Biochemist: The target is the C-terminal domain of the flagellar motor switch protein FliG from Chloroflexota: MANLDRILTLTDHNIQFWLRTIDEQDLLNGMVGVSAEVRQRVGNNLSPRAKVAVRDYVEAHSDLNQHIIDASIARLESALNMIR

The starting design is a 93-residue minibinder: SDDLELISSYYVGSREKPGSSMPQSYILAKPGEPPNIVREVDIKFLNDDEVLAEHFRVNQKTEEDELIGEEIIDVSDVSEEELVEKVVEFANQ

Predicted starting complex, target first:
Amino acid sequence: MANLDRILTLTDHNIQFWLRTIDEQDLLNGMVGVSAEVRQRVGNNLSPRAKVAVRDYVEAHSDLNQHIIDASIARLESALNMIR
Amino acid sequence: SDDLELISSYYVGSREKPGSSMPQSYILAKPGEPPNIVREVDIKFLNDDEVLAEHFRVNQKTEEDELIGEEIIDVSDVSEEELVEKVVEFANQ
């Protein structure tokens, strides 16, 4: 199952490159479903205001449909696989 | 200098979505301000030629922000470097 844990092994540069290749809504949905550690690592590579927006989205969508979460994470993981 | 200086930039995905909660962002700092206070200028493309630029003062410790200015900036035919210059100019006016 895709879970974005590989993010924890990447440099800030590679995370920032990945962030430029993905869709914002997929990032928001995916952050609902990832570990707190992954969420923090990604958040460290967002602007202060974007970091808050992600937290607010996650808190507001704790009941987001799992199929939607899984589909977004799969697309995020596909983009991540393009980064070595 | 009393001017705001660019210290970092962040962005997620393409810059096509008006109203995005994670716009292309430029983080600036002013000499003499507390270290937890930064300025964030968020830009969002309205069309190929114009961006909405919003200038925020952000407290990184409390995560509170305040919109202190906004402007529509003409970006037709500008390079990325010229866009950065326009953003820094906007932030310092």

Where do they meet?

Structural biologist: The binder's strands and loops cover two stretches of the target, roughly Q16 to L28 and N44 to R55, both mostly helical with short loops. All structures and outcomes here are predictions, with no measurements behind them. Each mutant is compared with the baseline, the best design so far.

Biochemist: Binder S25, on strand 2, grazes target S47, and F56, on strand 4, rests against target R49. How does S25H/F56W affect recognition?

Structural biologist: Predicted recognition suffers badly, and no reliable complex emerges. Both side chains grow, so crowding near target S47 and R49 is plausible, but neither substitution can be blamed alone.

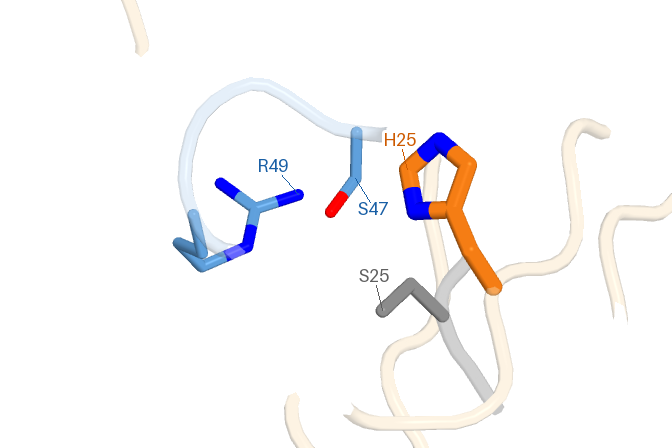
S25H near target S47 and R49, with the old side chain gray, the new one orange and target residues blue. In every panel, a dashed line is a polar contact in that particular model; the description keeps to bonds found in a majority of the models.

Biochemist: Binder Y10, on strand 1, lies against target N45, L46 and S47. What is the binding consequence of Y10F?

Structural biologist: Predicted binding is essentially unaltered. Phenylalanine covers the same residues, suggesting that the hydroxyl adds little.

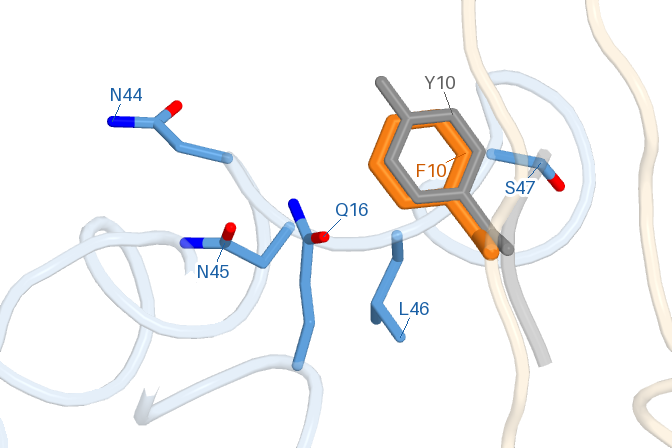
Y10F with target Q16, N44, N45, L46 and S47.

Biochemist: In the binder's loops, P23 has no consistent contact and Q60 leans on target P48. Would I regret ordering P23F/Q60L?

Structural biologist: No, it is predicted to improve binding. F23 reaches target E24, and L60 stays against target P48, although binder S21 and M22 lose backbone hydrogen bonds to E24 and M22 stops resting on it. Added nonpolar contact may outweigh those losses, but I can't divide the credit. Both substitutions enter the baseline.

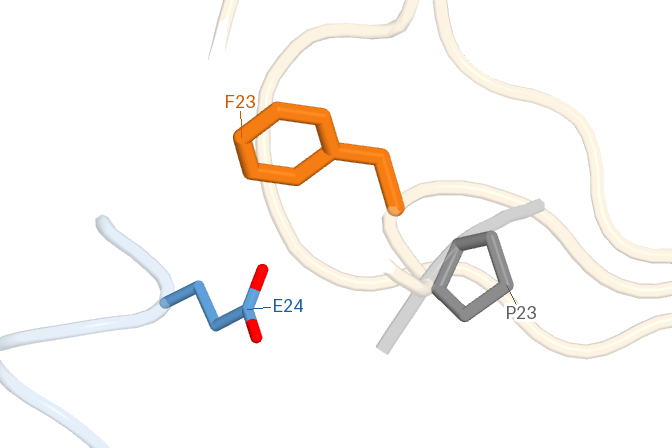
P23F beside target E24.

Biochemist: Binder E80, in helix 1, forms a salt bridge with target R20. Is E80L a weaker or stronger partner?

Structural biologist: Neither, in the prediction. Leucine makes no lasting target contact, while binder M22 regains its backbone hydrogen bond to target E24. The salt bridge seems dispensable, so the baseline stands.

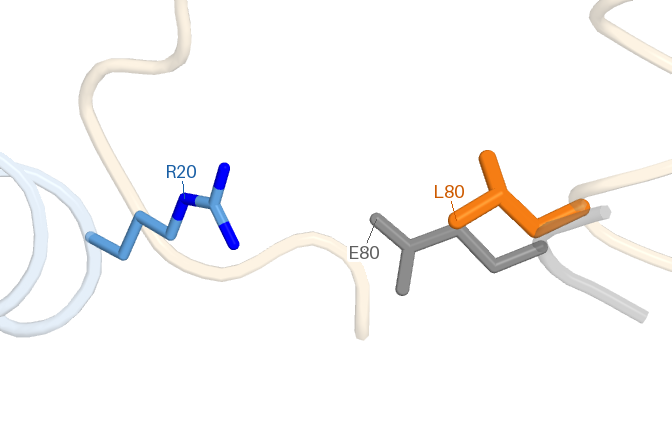
E80L with target R20.

Biochemist: Binder loop residue S14 only brushes target R20 and I22. How does S14A/E80T, which also replaces that bridging glutamate, affect recognition?

Structural biologist: Predicted recognition looks essentially the same. A14 brushes the same residues and T80 has no persistent contact. Neither the serine hydroxyl nor the acid appears to contribute much.

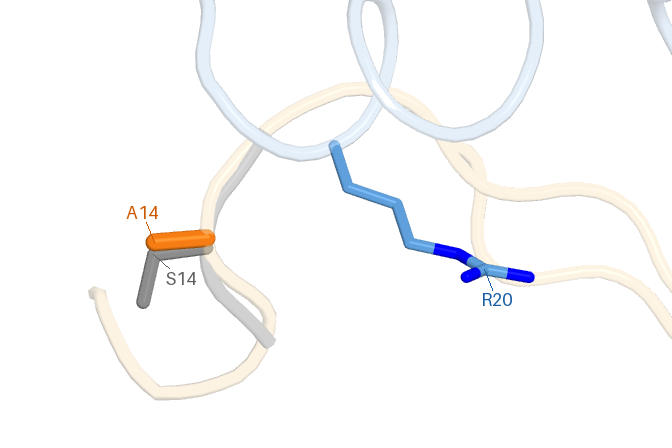
S14A near target R20.

Biochemist: Binder V12, in a loop, nestles against target E24 and L27. Summarise the effect of V12I.

Structural biologist: Computed binding is about the same. Isoleucine keeps those contacts and reaches target L46. There seems to be room for the extra carbon but no clear reward, so valine stays.

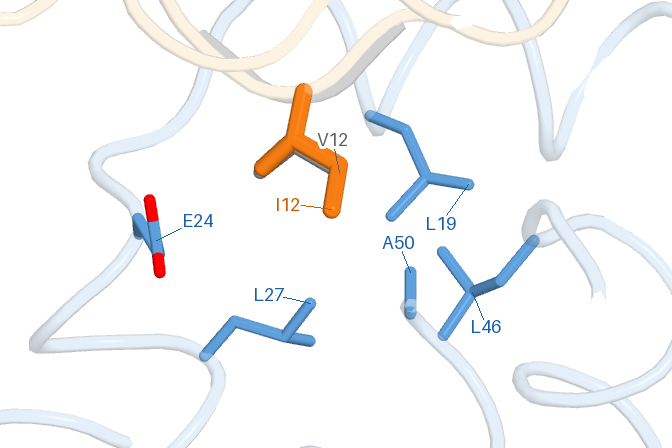
V12I among target L19, E24, L27, L46 and A50.

Biochemist: Binder S14 and S25 sit at the fringes of target R20 and S47, respectively. Would I regret S14I/S25N?

Structural biologist: Not really; predicted binding is unchanged. I14 lies against target R20 and makes a backbone-to-backbone hydrogen bond with it, N25 touches and hydrogen-bonds to target S47, and binder M22 recovers its backbone bond to target E24. New hydrogen bonds may merely replace bonds to water, which could explain the lack of gain.

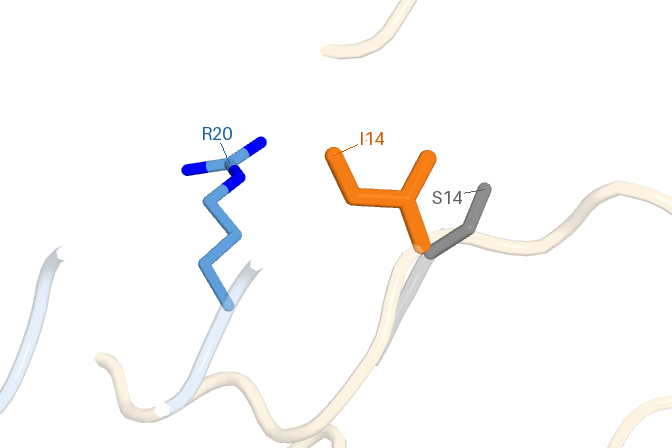
S14I beside target R20.

Biochemist: Binder Y10 still covers target N45 to S47. In the baseline carrying F23 and L60, is Y10F weaker or stronger?

Structural biologist: Apparently neither, by the predictions. The ring keeps its contacts, and binder S14 gains a backbone hydrogen bond to target R20. Again the hydroxyl looks optional, and the baseline keeps tyrosine.

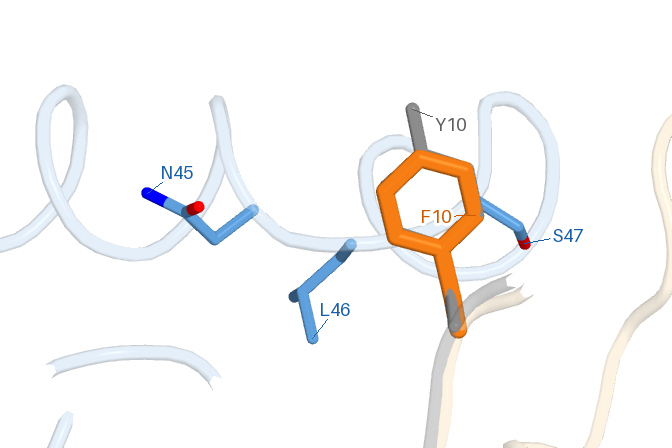
Y10F against target N45, L46 and S47.

Biochemist: Y10N/M22F replaces that ring along with binder loop residue M22, which now touches target A53. What happens to recognition?

Structural biologist: It is predicted to suffer. N10 hydrogen-bonds to the backbone of target N45 and still touches L46 and S47, while F22 meets target E24, A50 and A53. A small amide may be a poor replacement for a broad ring, though F22 could also be responsible.

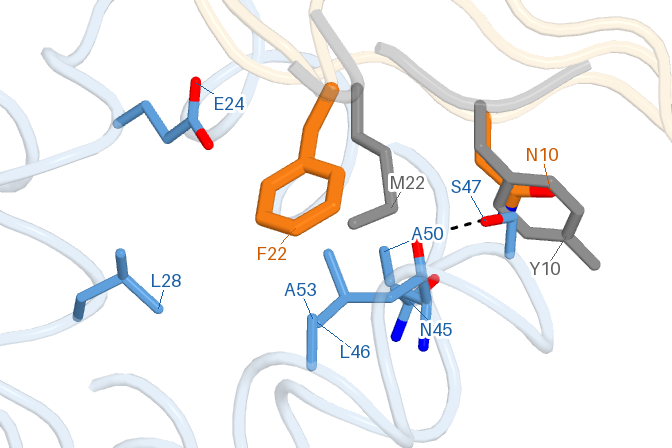
Y10N/M22F with target E24, L28, N45, L46, S47, A50 and A53.

Biochemist: Binder Y11, on strand 1, rests against target R20. What is the binding consequence of Y11Q?

Structural biologist: Enhanced binding is predicted, and Q11 joins the baseline. Glutamine also rests against R20, so the contacts don't explain the gain. A flexible polar side chain may simply sit more comfortably beside that arginine.

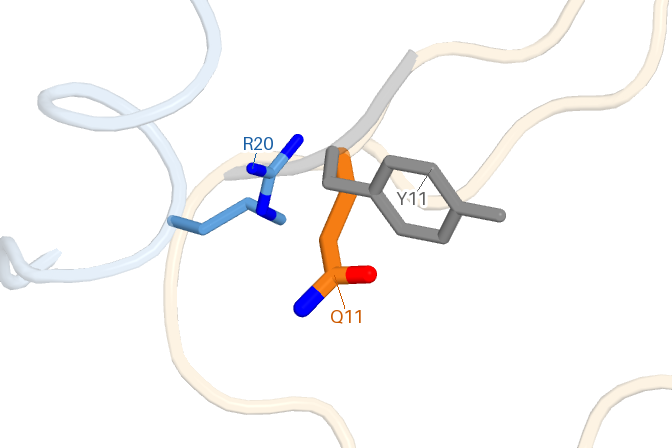
Y11Q beside target R20.

Biochemist: Binder M22 now only skims target E24. Binder E40, on strand 3, hydrogen-bonds to target S47 and the backbone of R49, and also leans on R49. Would I regret M22E/E40N?

Structural biologist: Probably; predicted binding gets much worse, with no trustworthy placement on the target. Asparagine is shorter and uncharged, so it may fail to hold those hydrogen bonds, while E22 could be repelled by target E24. Either or both could be the cause.

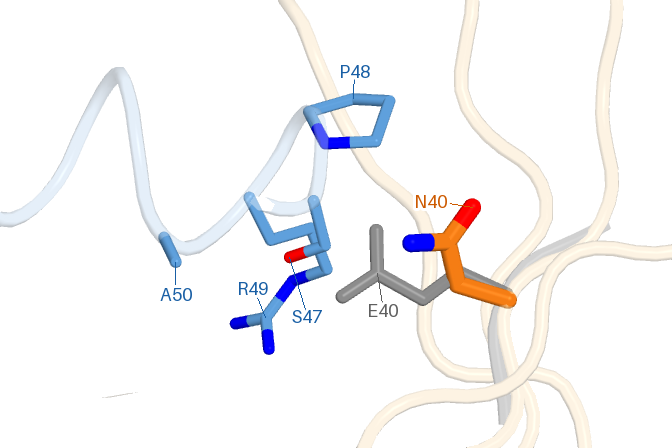
E40N near target S47, P48, R49 and A50, with the mutant laid onto the earlier design's pose.

Biochemist: Back to binder Y10 and its contacts with target N45 to S47. Is Y10Q weaker or stronger?

Structural biologist: Weaker, the prediction suggests. Glutamine retains only target L46. With phenylalanine tolerated and both amide-bearing mutants faring worse, I infer that the aromatic ring is what suits this patch.

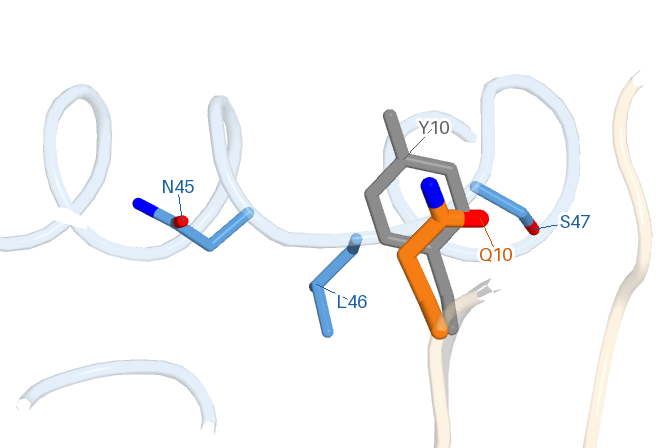
Y10Q with target N45, L46 and S47.

Biochemist: Binder V12 sits against target I22, E24 and L27 in this baseline. How does V12A affect recognition?

Structural biologist: Modelled recognition suffers. Alanine touches target L19 and R20 instead, and the loop's contacts rearrange. Binder G13 loses its backbone hydrogen bond to target L19, and Q11 trades resting on R20 for a backbone hydrogen bond to it. Binder K17 gains bonds to the backbone of target L19 and R20. Valine or isoleucine probably supplies the bulk that seats this loop.

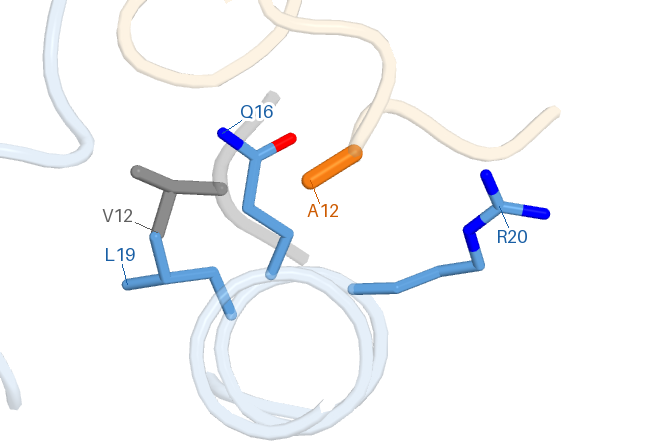
V12A near target Q16, L19 and R20, with the old binder laid onto the new pose.

Biochemist: Binder E63, on strand 5, touches target V52 and forms a salt bridge with R55. Summarise the effect of E63D.

Structural biologist: Binding is expected to be essentially unaltered. Aspartate preserves both interactions, and binder F23 picks up contact with target E24. Either acid seems long enough, and the baseline retains E63.

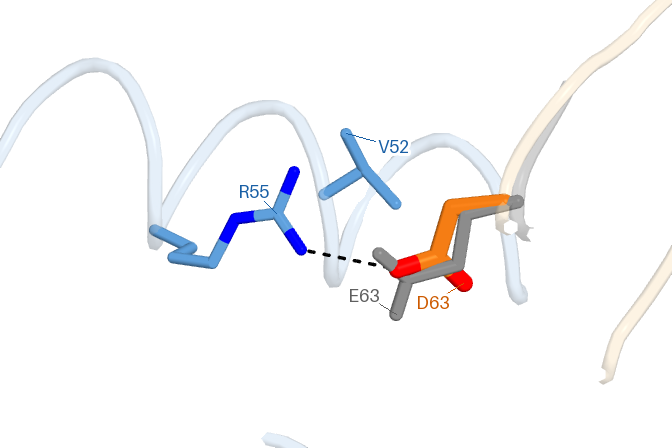
E63D with target V52 and R55.

Biochemist: Binder F23 lies against target A50, and E40 holds target S47 and R49. Would I regret F23W/E40R?

Structural biologist: Probably; predicted binding falls sharply, and no dependable complex forms. R40 would put a positive charge beside target R49 and remove the hydrogen-bond acceptor, while tryptophan may be too bulky. Both mutants lacking E40 fare very poorly, which implicates it, but each carries a second substitution.

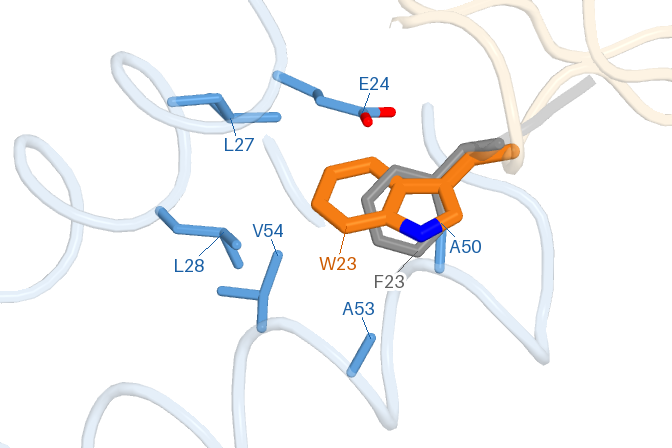
F23W among target E24, L27, L28, A50, A53 and V54.

Biochemist: Binder M22 makes only glancing contact with target E24. Is M22I a weaker or stronger partner?

Structural biologist: Stronger, according to the prediction, and it becomes the baseline. Isoleucine settles against target R49 and A50. Elsewhere, binder V12 gains contact with target L19, S14 a backbone hydrogen bond to target R20, and K17 a salt bridge with target D23. A compact, branched side chain may fit this surface better and steady the neighbouring loop.

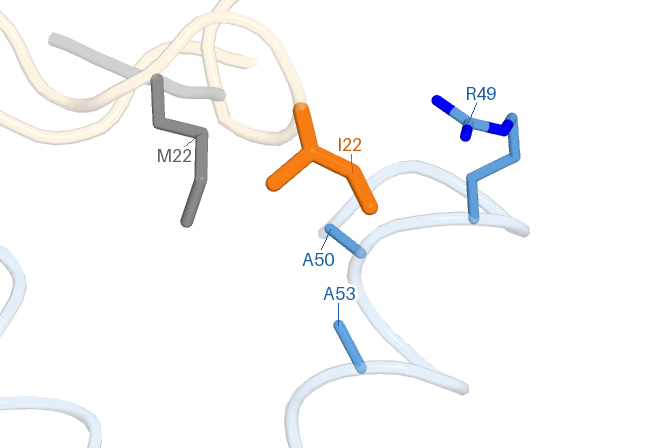
M22I near target R49, A50 and A53, with the old binder laid onto the new pose.

Biochemist: Which design is best overall?

Structural biologist: The one carrying Y11Q/M22I/P23F/Q60L, predicted to bind far better than the start, with a confidently modelled interface: SDDLELISSYQVGSREKPGSSIFQSYILAKPGEPPNIVREVDIKFLNDDEVLAEHFRVNLKTEEDELIGEEIIDVSDVSEEELVEKVVEFANQ

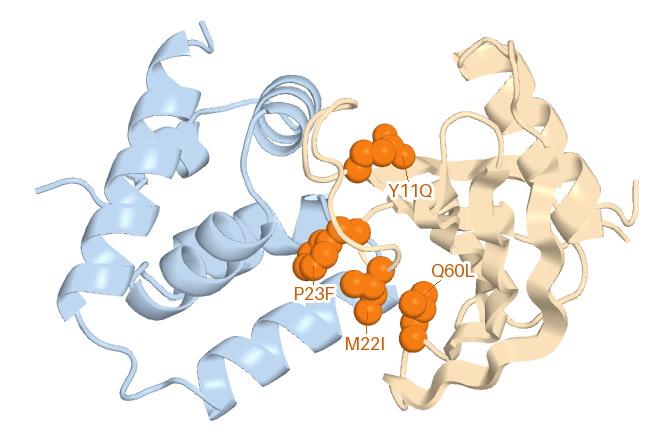
The whole final complex, target pale blue and binder pale orange, with side chains that differ from the start as orange spheres.

Biochemist: So what does this target want from a binder?

Structural biologist: The predictions favor an aromatic ring at binder position 10 over target N45 to S47, glutamine over tyrosine at 11, and valine or isoleucine at 12 against target L19, E24 and L27. The backbone of binder G13 and S14 hydrogen-bonds to target L19, R20 and I22. Isoleucine suits binder position 22. F23, against target E24, L46, A50 and V54, and L60, against target P48, are favored as a pair.

Acids face the target's arginines: binder E40, D42 and D65 surround R49, which also rests against binder F56 and V58, and either acid at 63 pairs with target R55. Of these, only 40, 56 and 63 are varied, and only 63 alone. Binder positions 14 and 80 look tolerant.

The predictions argue against amides at binder position 10 and alanine at 12. They also warn against replacing E40 or enlarging F23, S25 and F56 to the bulky rings tried, though that evidence comes only from paired substitutions.